The target was a bacterial glutaredoxin, with the sequence: MKITIIGSHLCPDTLYALNKLIAMKASVDFKNLSADLKDLKAYLAVRETEPAFEAVKSNGGIGIPFFILEDGTKTLNLNEVLERLS

The starting binder was a nanobody, numbered here sequentially along its chain: EVQVVESGGGLVQPGGSLRLSCAASGFTSIGARVYMAWYRQAPGNQHERVAIIAPDGFPDYRDSVKGRFTISRDNAKNTGYLQMNSLKSEDTAVYYCATIVLYPGRPLRLFIYWGQGTQVTVSS

Computed backbone of the complex, before any changes:
Amino acid sequence: MKITIIGSHLCPDTLYALNKLIAMKASVDFKNLSADLKDLKAYLAVRETEPAFEAVKSNGGIGIPFFILEDGTKTLNLNEVLERLS
Amino acid sequence: EVQVVESGGGLVQPGGSLRLSCAASGFTSIGARVYMAWYRQAPGNQHERVAIIAPDGFPDYRDSVKGRFTISRDNAKNTGYLQMNSLKSEDTAVYYCATIVLYPGRPLRLFIYWGQGTQVTVSS
């Protein structure tokens, strides 16, 4: 299963999620919003459209890591993603 | 306290040119990565990102404006610019500047500050 993860190499939760997904041999497409303008653009696109981000915006929160699965599932919840892989 | 002010909009004939300016102030820029972007929204449509420029000056454009629009910035003034050439009727919209400020602390924080918009109308 291919998993897109939008996050930052400066975010410990992103690094934890990456390590877990790689250890489970998931196919990971990591979009690093703090390192690549194209990846920042991908993050901004989901931030503009997904309801999950409304709660975080007022305090400067980013809402990462954010997961997009091949079936169209979009979630902030790593455990939900891990369950899909098992 | 944070202000983002667009200017330079107006009415122009097809094939004409306009230059938009975006002045941002009132945020801490030391230690931040500041991106500047232009969005636009026509009546009845969702807004769309037109162009974005990274702190180092590297730009990216929506395909429909490549070759016609040029984004630039003056980091000393926290000011961004959008040079719009060869304007078409489909470029008619309210143009919004977005100043995107990423603070790479722990936790990471990201703020987007929007201007109030400037009208661009392309009509014969």

Every structure and every effect on binding described below came from computation rather than experiment.

The first mutant, Pro59Ala + Pro104Leu, greatly underperformed the starting nanobody in silico. Pro59 in CDR2 had only grazed the target's Leu37, as had Pro104 in CDR3 its Leu10. The mutant could not be placed reliably on the target, so its new contacts were unknown, and the pair alone did not show which change was responsible. The starting design remained the incumbent, the best design so far.

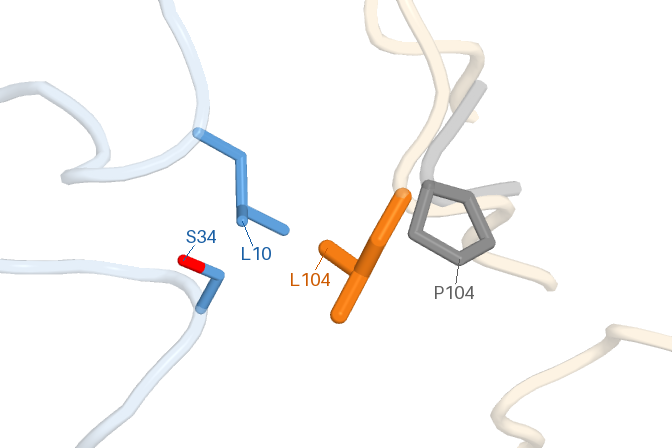
Pro104Leu near target Leu10 and Ser34, with the mutant laid onto the incumbent's pose, the old side chain gray, the new one orange and target residues blue. These views use one predicted model apiece and draw its polar contacts as dashes; a bond that most other predictions lack is treated as absent in the text.

With Pro59Ala alone, computed binding went down sharply, and the change was dropped. The faint contact between this CDR2 proline and the target's Leu37 hardly explained so large a loss, and the mutant gave no dependable complex to inspect. Proline restricts the backbone, so it may have helped to position its neighbors in the starting loop.

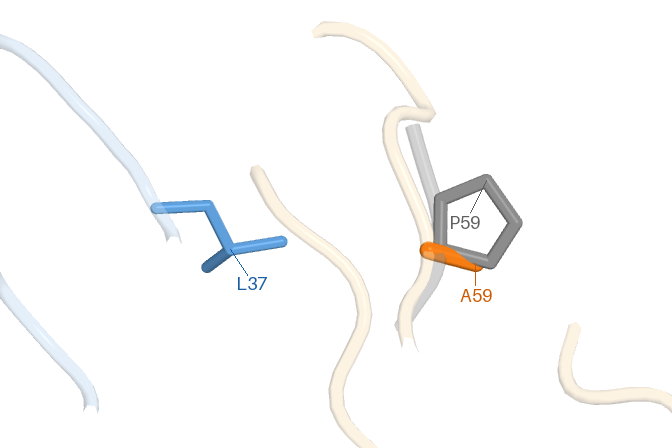
Pro59Ala beside target Leu37, overlaid on the incumbent's pose.

Asp60Leu was predicted to be strongly deleterious and was not kept. In the incumbent, Asp60 of CDR2 lay against the target's helical Lys41 and formed a salt bridge with it. Leucine branches as aspartate does but carries no charge. Although the mutant's binding mode was uncertain, the likely cost was leaving the lysine without this negative partner.

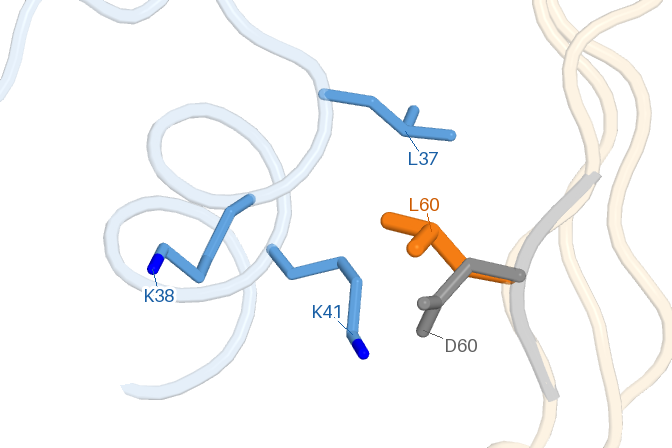
Asp60Leu with target Leu37, Lys38 and Lys41, superimposed on the incumbent's pose.

The predicted effect of Ile100Leu was strongly negative, so the incumbent stood. Ile100 in CDR3 had rested against Leu44 on a target helix, whereas the mutant found no well-defined position. The two side chains are alike in size and hydrophobicity, which suggested that isoleucine's branch near the backbone mattered, either for the fit or for the shape of the loop.

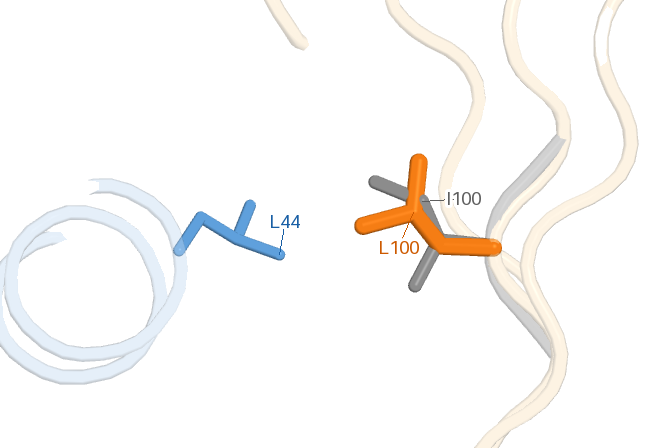
Ile100Leu next to target Leu44, shown in the incumbent's pose.

For Tyr35Val + Ile112Gln, predicted binding was greatly reduced, and neither change was retained. Tyr35 in CDR1 had covered the target's Leu37 and Leu40, while Ile112 in CDR3 leaned on its Arg47. Valine lacks the reach of an aromatic ring, and glutamine is far more polar than isoleucine. Either could have weakened the packing, but the modelled complex was too uncertain to show how.

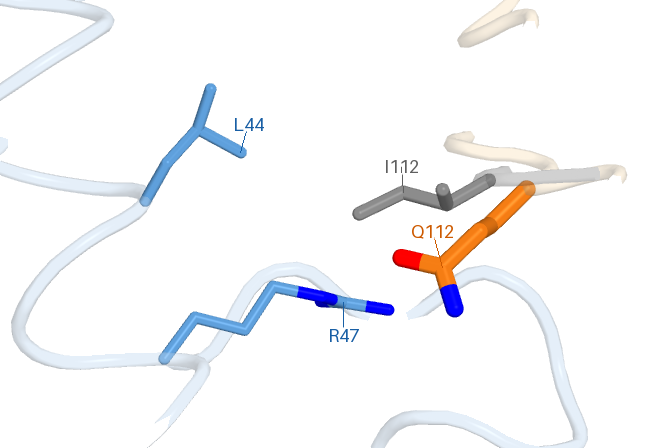
Ile112Gln with target Leu44 and Arg47, the mutant overlaid on the incumbent's pose.

Phe111Pro sent computed binding far down and was discarded. Phe111 in CDR3 had lain against Asn59 and Gly60 in a target loop, where glycine leaves the backbone accessible to a flat ring. No trustworthy arrangement emerged for the mutant. Proline both removed the ring and constrained the nanobody's backbone, and either effect may have contributed.

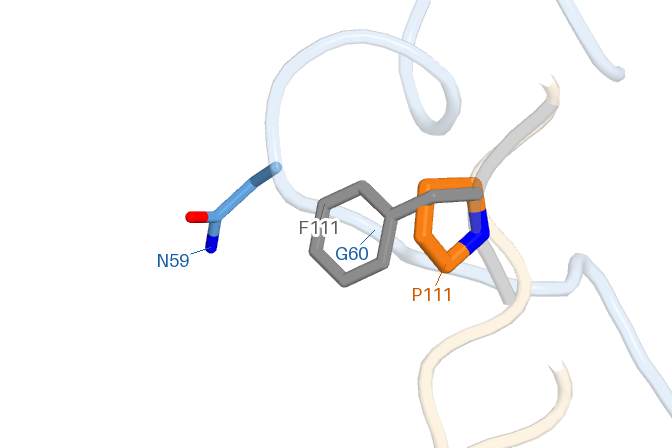
Phe111Pro beside target Asn59 and Gly60, placed in the incumbent's pose.

The mutant Ile52Trp + Arg109Thr underperformed by a wide margin in silico, leaving the incumbent in place. Ile52 in CDR2 had fitted against the target's Leu37 and Lys41, and Arg109 in CDR3 against its Gly60. The new contacts could not be established. Tryptophan may have crowded the helix, or the short, branched threonine may have suited CDR3 poorly, but the two changes were not separated.

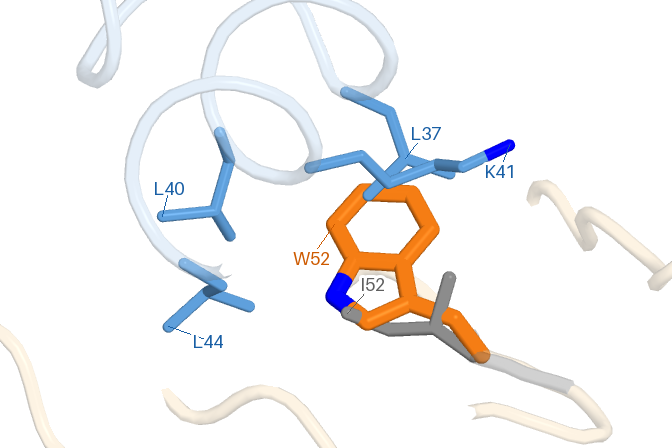
Ile52Trp among target Leu37, Leu40, Lys41 and Leu44, with the mutant laid onto the incumbent's pose.

Ala32Gly + Phe111Glu had a large negative predicted effect and was set aside. Ala32 in CDR1 had made no lasting contact with the target, whereas Phe111 had covered the target's Asn59 and Gly60. Glycine may have loosened CDR1, and glutamate put a charge that is costly to bury in place of a nonpolar ring. Both explanations remained conjecture, since the mutant's placement was unresolved.

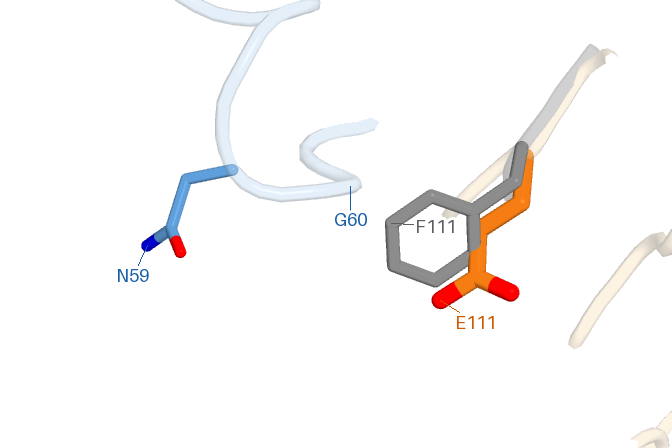
Phe111Glu near target Asn59 and Gly60, with the mutant superimposed on the incumbent's pose.

With Leu110Ala, predicted binding was severely reduced, and leucine was retained. Leu110 in CDR3 had made a backbone-to-backbone hydrogen bond with the target's Gly60 and nestled against its Ile62. Alanine can form the same hydrogen bond, yet the mutant did not settle convincingly on the target. The larger hydrophobic side chain probably helped to hold that stretch of backbone in place.

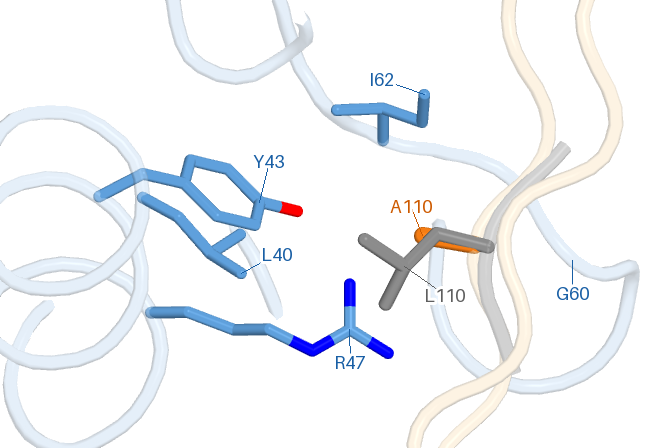
Leu110Ala with target Leu40, Tyr43, Arg47, Gly60 and Ile62, shown in the incumbent's pose.

Leu108Trp was predicted to be highly deleterious and was not carried forward. Leu108 in CDR3 had bridged Leu10 and Ile62, hydrophobic residues on separate target loops. Tryptophan is also largely nonpolar, but its broad, rigid ring may have been too big for that space. There was no reliable model of the mutant complex to confirm this.

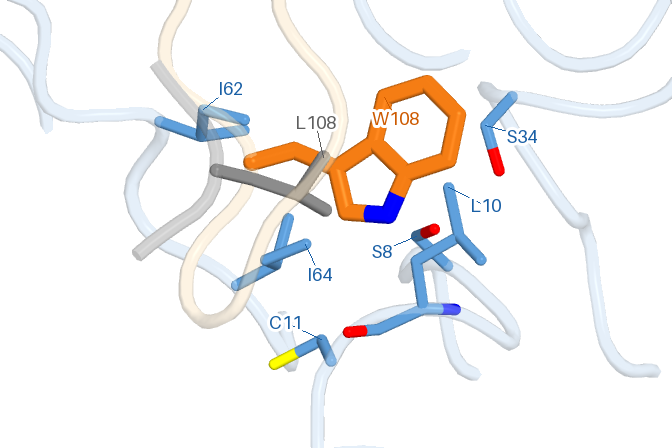
Leu108Trp among target Ser8, Leu10, Cys11, Ser34, Ile62 and Ile64, overlaid on the incumbent's pose.

Computed binding went down steeply with Tyr35Trp, so the tyrosine stayed. Its ring had extended from CDR1 to the target's Leu37 and Leu40, while the contacts of tryptophan could not be assigned with confidence. Aromatic character alone was apparently insufficient, and this hydrophobic patch of helix seemed to suit the dimensions of tyrosine.

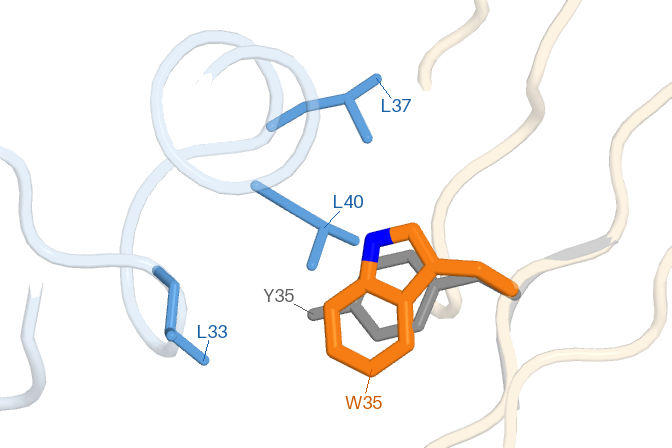
Tyr35Trp beside target Leu33, Leu37 and Leu40, placed in the incumbent's pose.

Phe111Ser underperformed the incumbent in silico and was rejected. Serine is probably too small to replace the ring's packing against the target's Asn59 and Gly60, although the mutant's binding geometry was in doubt. The loss was clear but less severe than with Phe111Pro, suggesting that proline had imposed a backbone penalty beyond the removal of the ring.

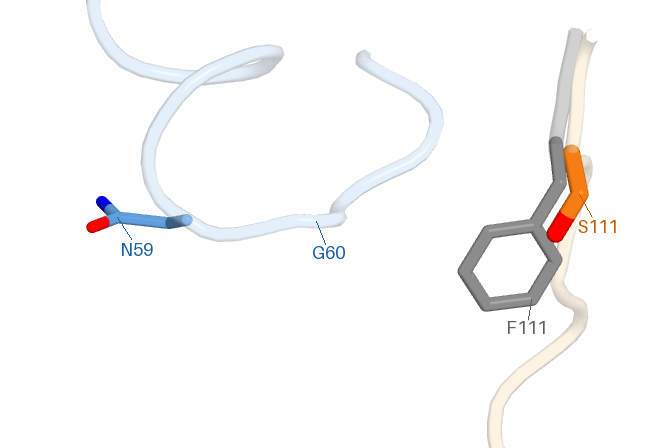
Phe111Ser with target Asn59 and Gly60.

The predicted effect of Arg109Asn + Phe111Leu was heavily negative, and the starting design remained the incumbent. Both CDR3 positions had met the same target loop, Arg109 at Gly60 and Phe111 at Asn59 and Gly60. Where their replacements sat was unclear. Leucine may have been a poor substitute for a flat ring, or asparagine for the long arginine side chain, but neither change was tested alone.

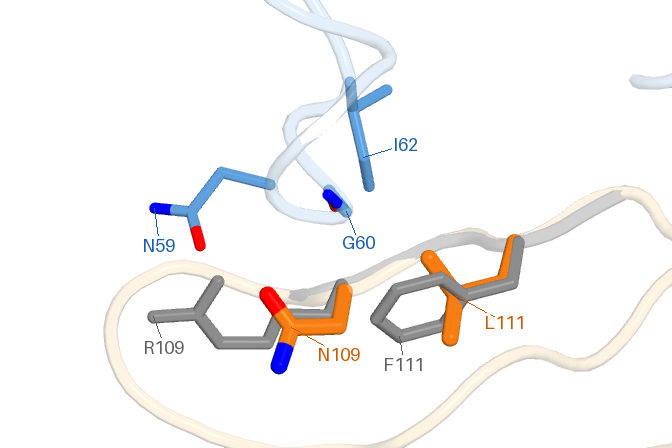
Arg109Asn + Phe111Leu near target Asn59, Gly60 and Ile62, laid onto the incumbent's pose.

With Phe58Asp + Pro59Ala, computed binding went up, and this mutant became the incumbent. In CDR2, Phe58 had packed against the target's Leu37, whereas Asp58 only brushed it, and position 59 stayed at the margin of the same leucine. Farther away, Leu110 in CDR3 gained contacts with the target's Tyr43 and Arg47. Because Pro59Ala alone had been strongly unfavorable, Phe58Asp made the difference in the presence of Ala59, though whether it needed the alanine was unknown. The local contacts did not explain the gain. Removing the bulky ring may have let the nanobody shift and seat CDR3 more closely.

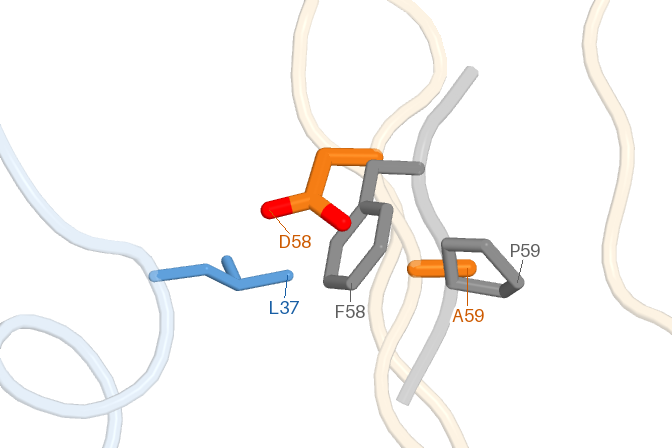
Phe58Asp + Pro59Ala beside target Leu37.

Pro104Leu, made on this new background, was predicted to be beneficial and joined Asp58 and Ala59 in the incumbent. Where the CDR3 proline had scarcely reached the target's Leu10, leucine packed against it. The longer side chain probably helped by extending the hydrophobic contact that the nanobody's Leu108 already made there. The same change had been present in the first mutant, where any benefit was evidently too small to offset Pro59Ala beside Phe58.

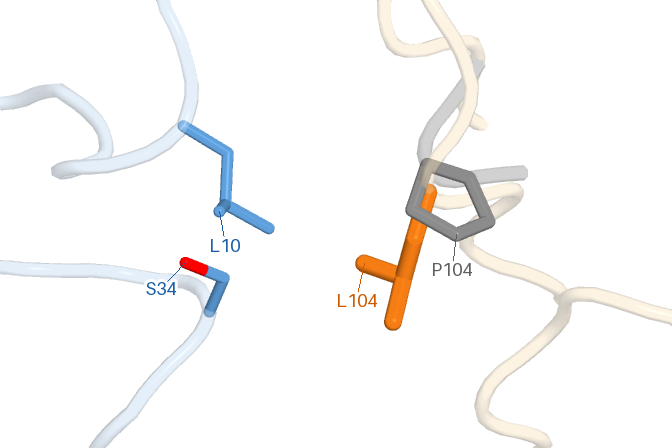
Pro104Leu with target Leu10 and Ser34.

Leu110Thr greatly reduced predicted binding relative to that incumbent and was dropped. Leu110 in CDR3 had been lying against the target's Arg47 and Ile62 while keeping its backbone hydrogen bond to Gly60, but no credible complex was obtained with threonine. Being shorter and partly polar, threonine probably could not fill the space between the target's helix and loop, in keeping with the result for alanine.

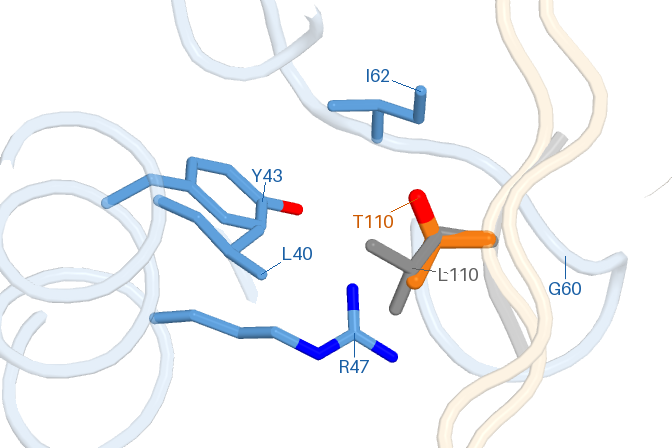
Leu110Thr among target Leu40, Tyr43, Arg47, Gly60 and Ile62, overlaid on the incumbent's pose.

Leu110Phe underperformed badly in silico, and the incumbent was kept. Phenylalanine preserved leucine's contacts with the target's Arg47 and Ile62 and also reached Leu40, Tyr43 and Leu44, but the backbone hydrogen bond to Gly60 disappeared. The larger ring may have pushed CDR3 away from the target loop, at a cost that wider packing could not repay. Together with the alanine and threonine results, this pointed to a site that closely matched leucine.

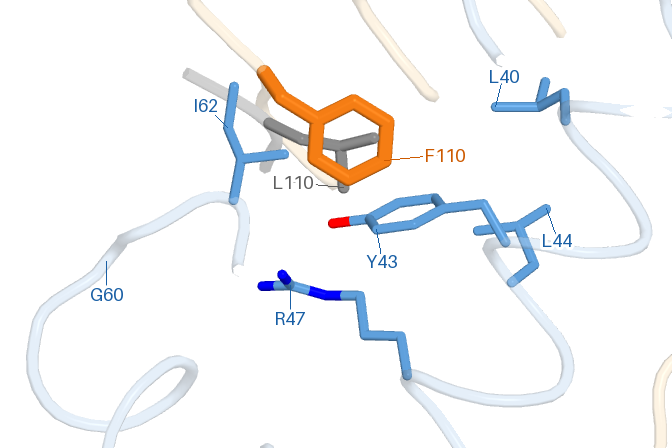
Leu110Phe with target Leu40, Tyr43, Leu44, Arg47, Gly60 and Ile62.

The best design overall was therefore Phe58Asp + Pro59Ala + Pro104Leu. It far outperformed the starting nanobody in silico, and its interface was predicted with moderate confidence.

Its sequence was: EVQVVESGGGLVQPGGSLRLSCAASGFTSIGARVYMAWYRQAPGNQHERVAIIAPDGDADYRDSVKGRFTISRDNAKNTGYLQMNSLKSEDTAVYYCATIVLYLGRPLRLFIYWGQGTQVTVSS

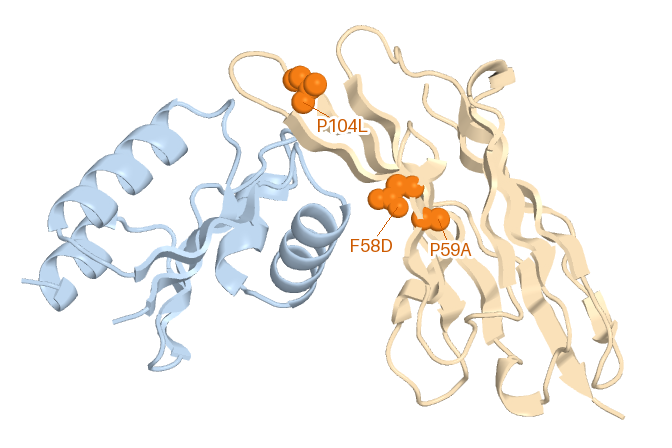
The whole final complex, with the target pale blue, the nanobody pale orange and the side chains of Phe58Asp + Pro59Ala + Pro104Leu as orange spheres.

Against this glutaredoxin, the predictions favored a CDR3 that laid closely fitting hydrophobic side chains across the target's loops. Leucines at binder positions 104 and 108 covered target Leu10, with Leu108 also reaching Ile62, and the binder's Leu102 met target Leu33 and Ser34. Position 110 called for leucine, which packed against target Arg47 and Ile62 while preserving the backbone hydrogen bond to Gly60. Beside it, Arg109 and the ring of Phe111 lay along the target loop containing Asn59 and Gly60. Isoleucine was preferred to leucine at binder position 100, although it was not among the final model's main contacts.

On the target's helical face, the favored binder placed Tyr35 against Leu37 and Leu40, Ile52 against Leu37 and Lys41, and the negative charge of Asp60 against Lys41. Framework Tyr39, which was never varied, hydrogen-bonded to target Glu48. Aspartate at binder position 58, which rested against target Leu37 in the final model, was preferred to phenylalanine when alanine followed it.

The predictions argued against tryptophan at binder positions 35 and 108, an uncharged leucine at 60, smaller or bulkier residues at 110, loss of the ring at 111, and Ala59 without Asp58. On the whole, they favored preserving the salt bridge, the backbone hydrogen bond and the shapes of well-seated side chains, and adding hydrophobic reach where a side chain fell just short of a nonpolar partner, as at position 104.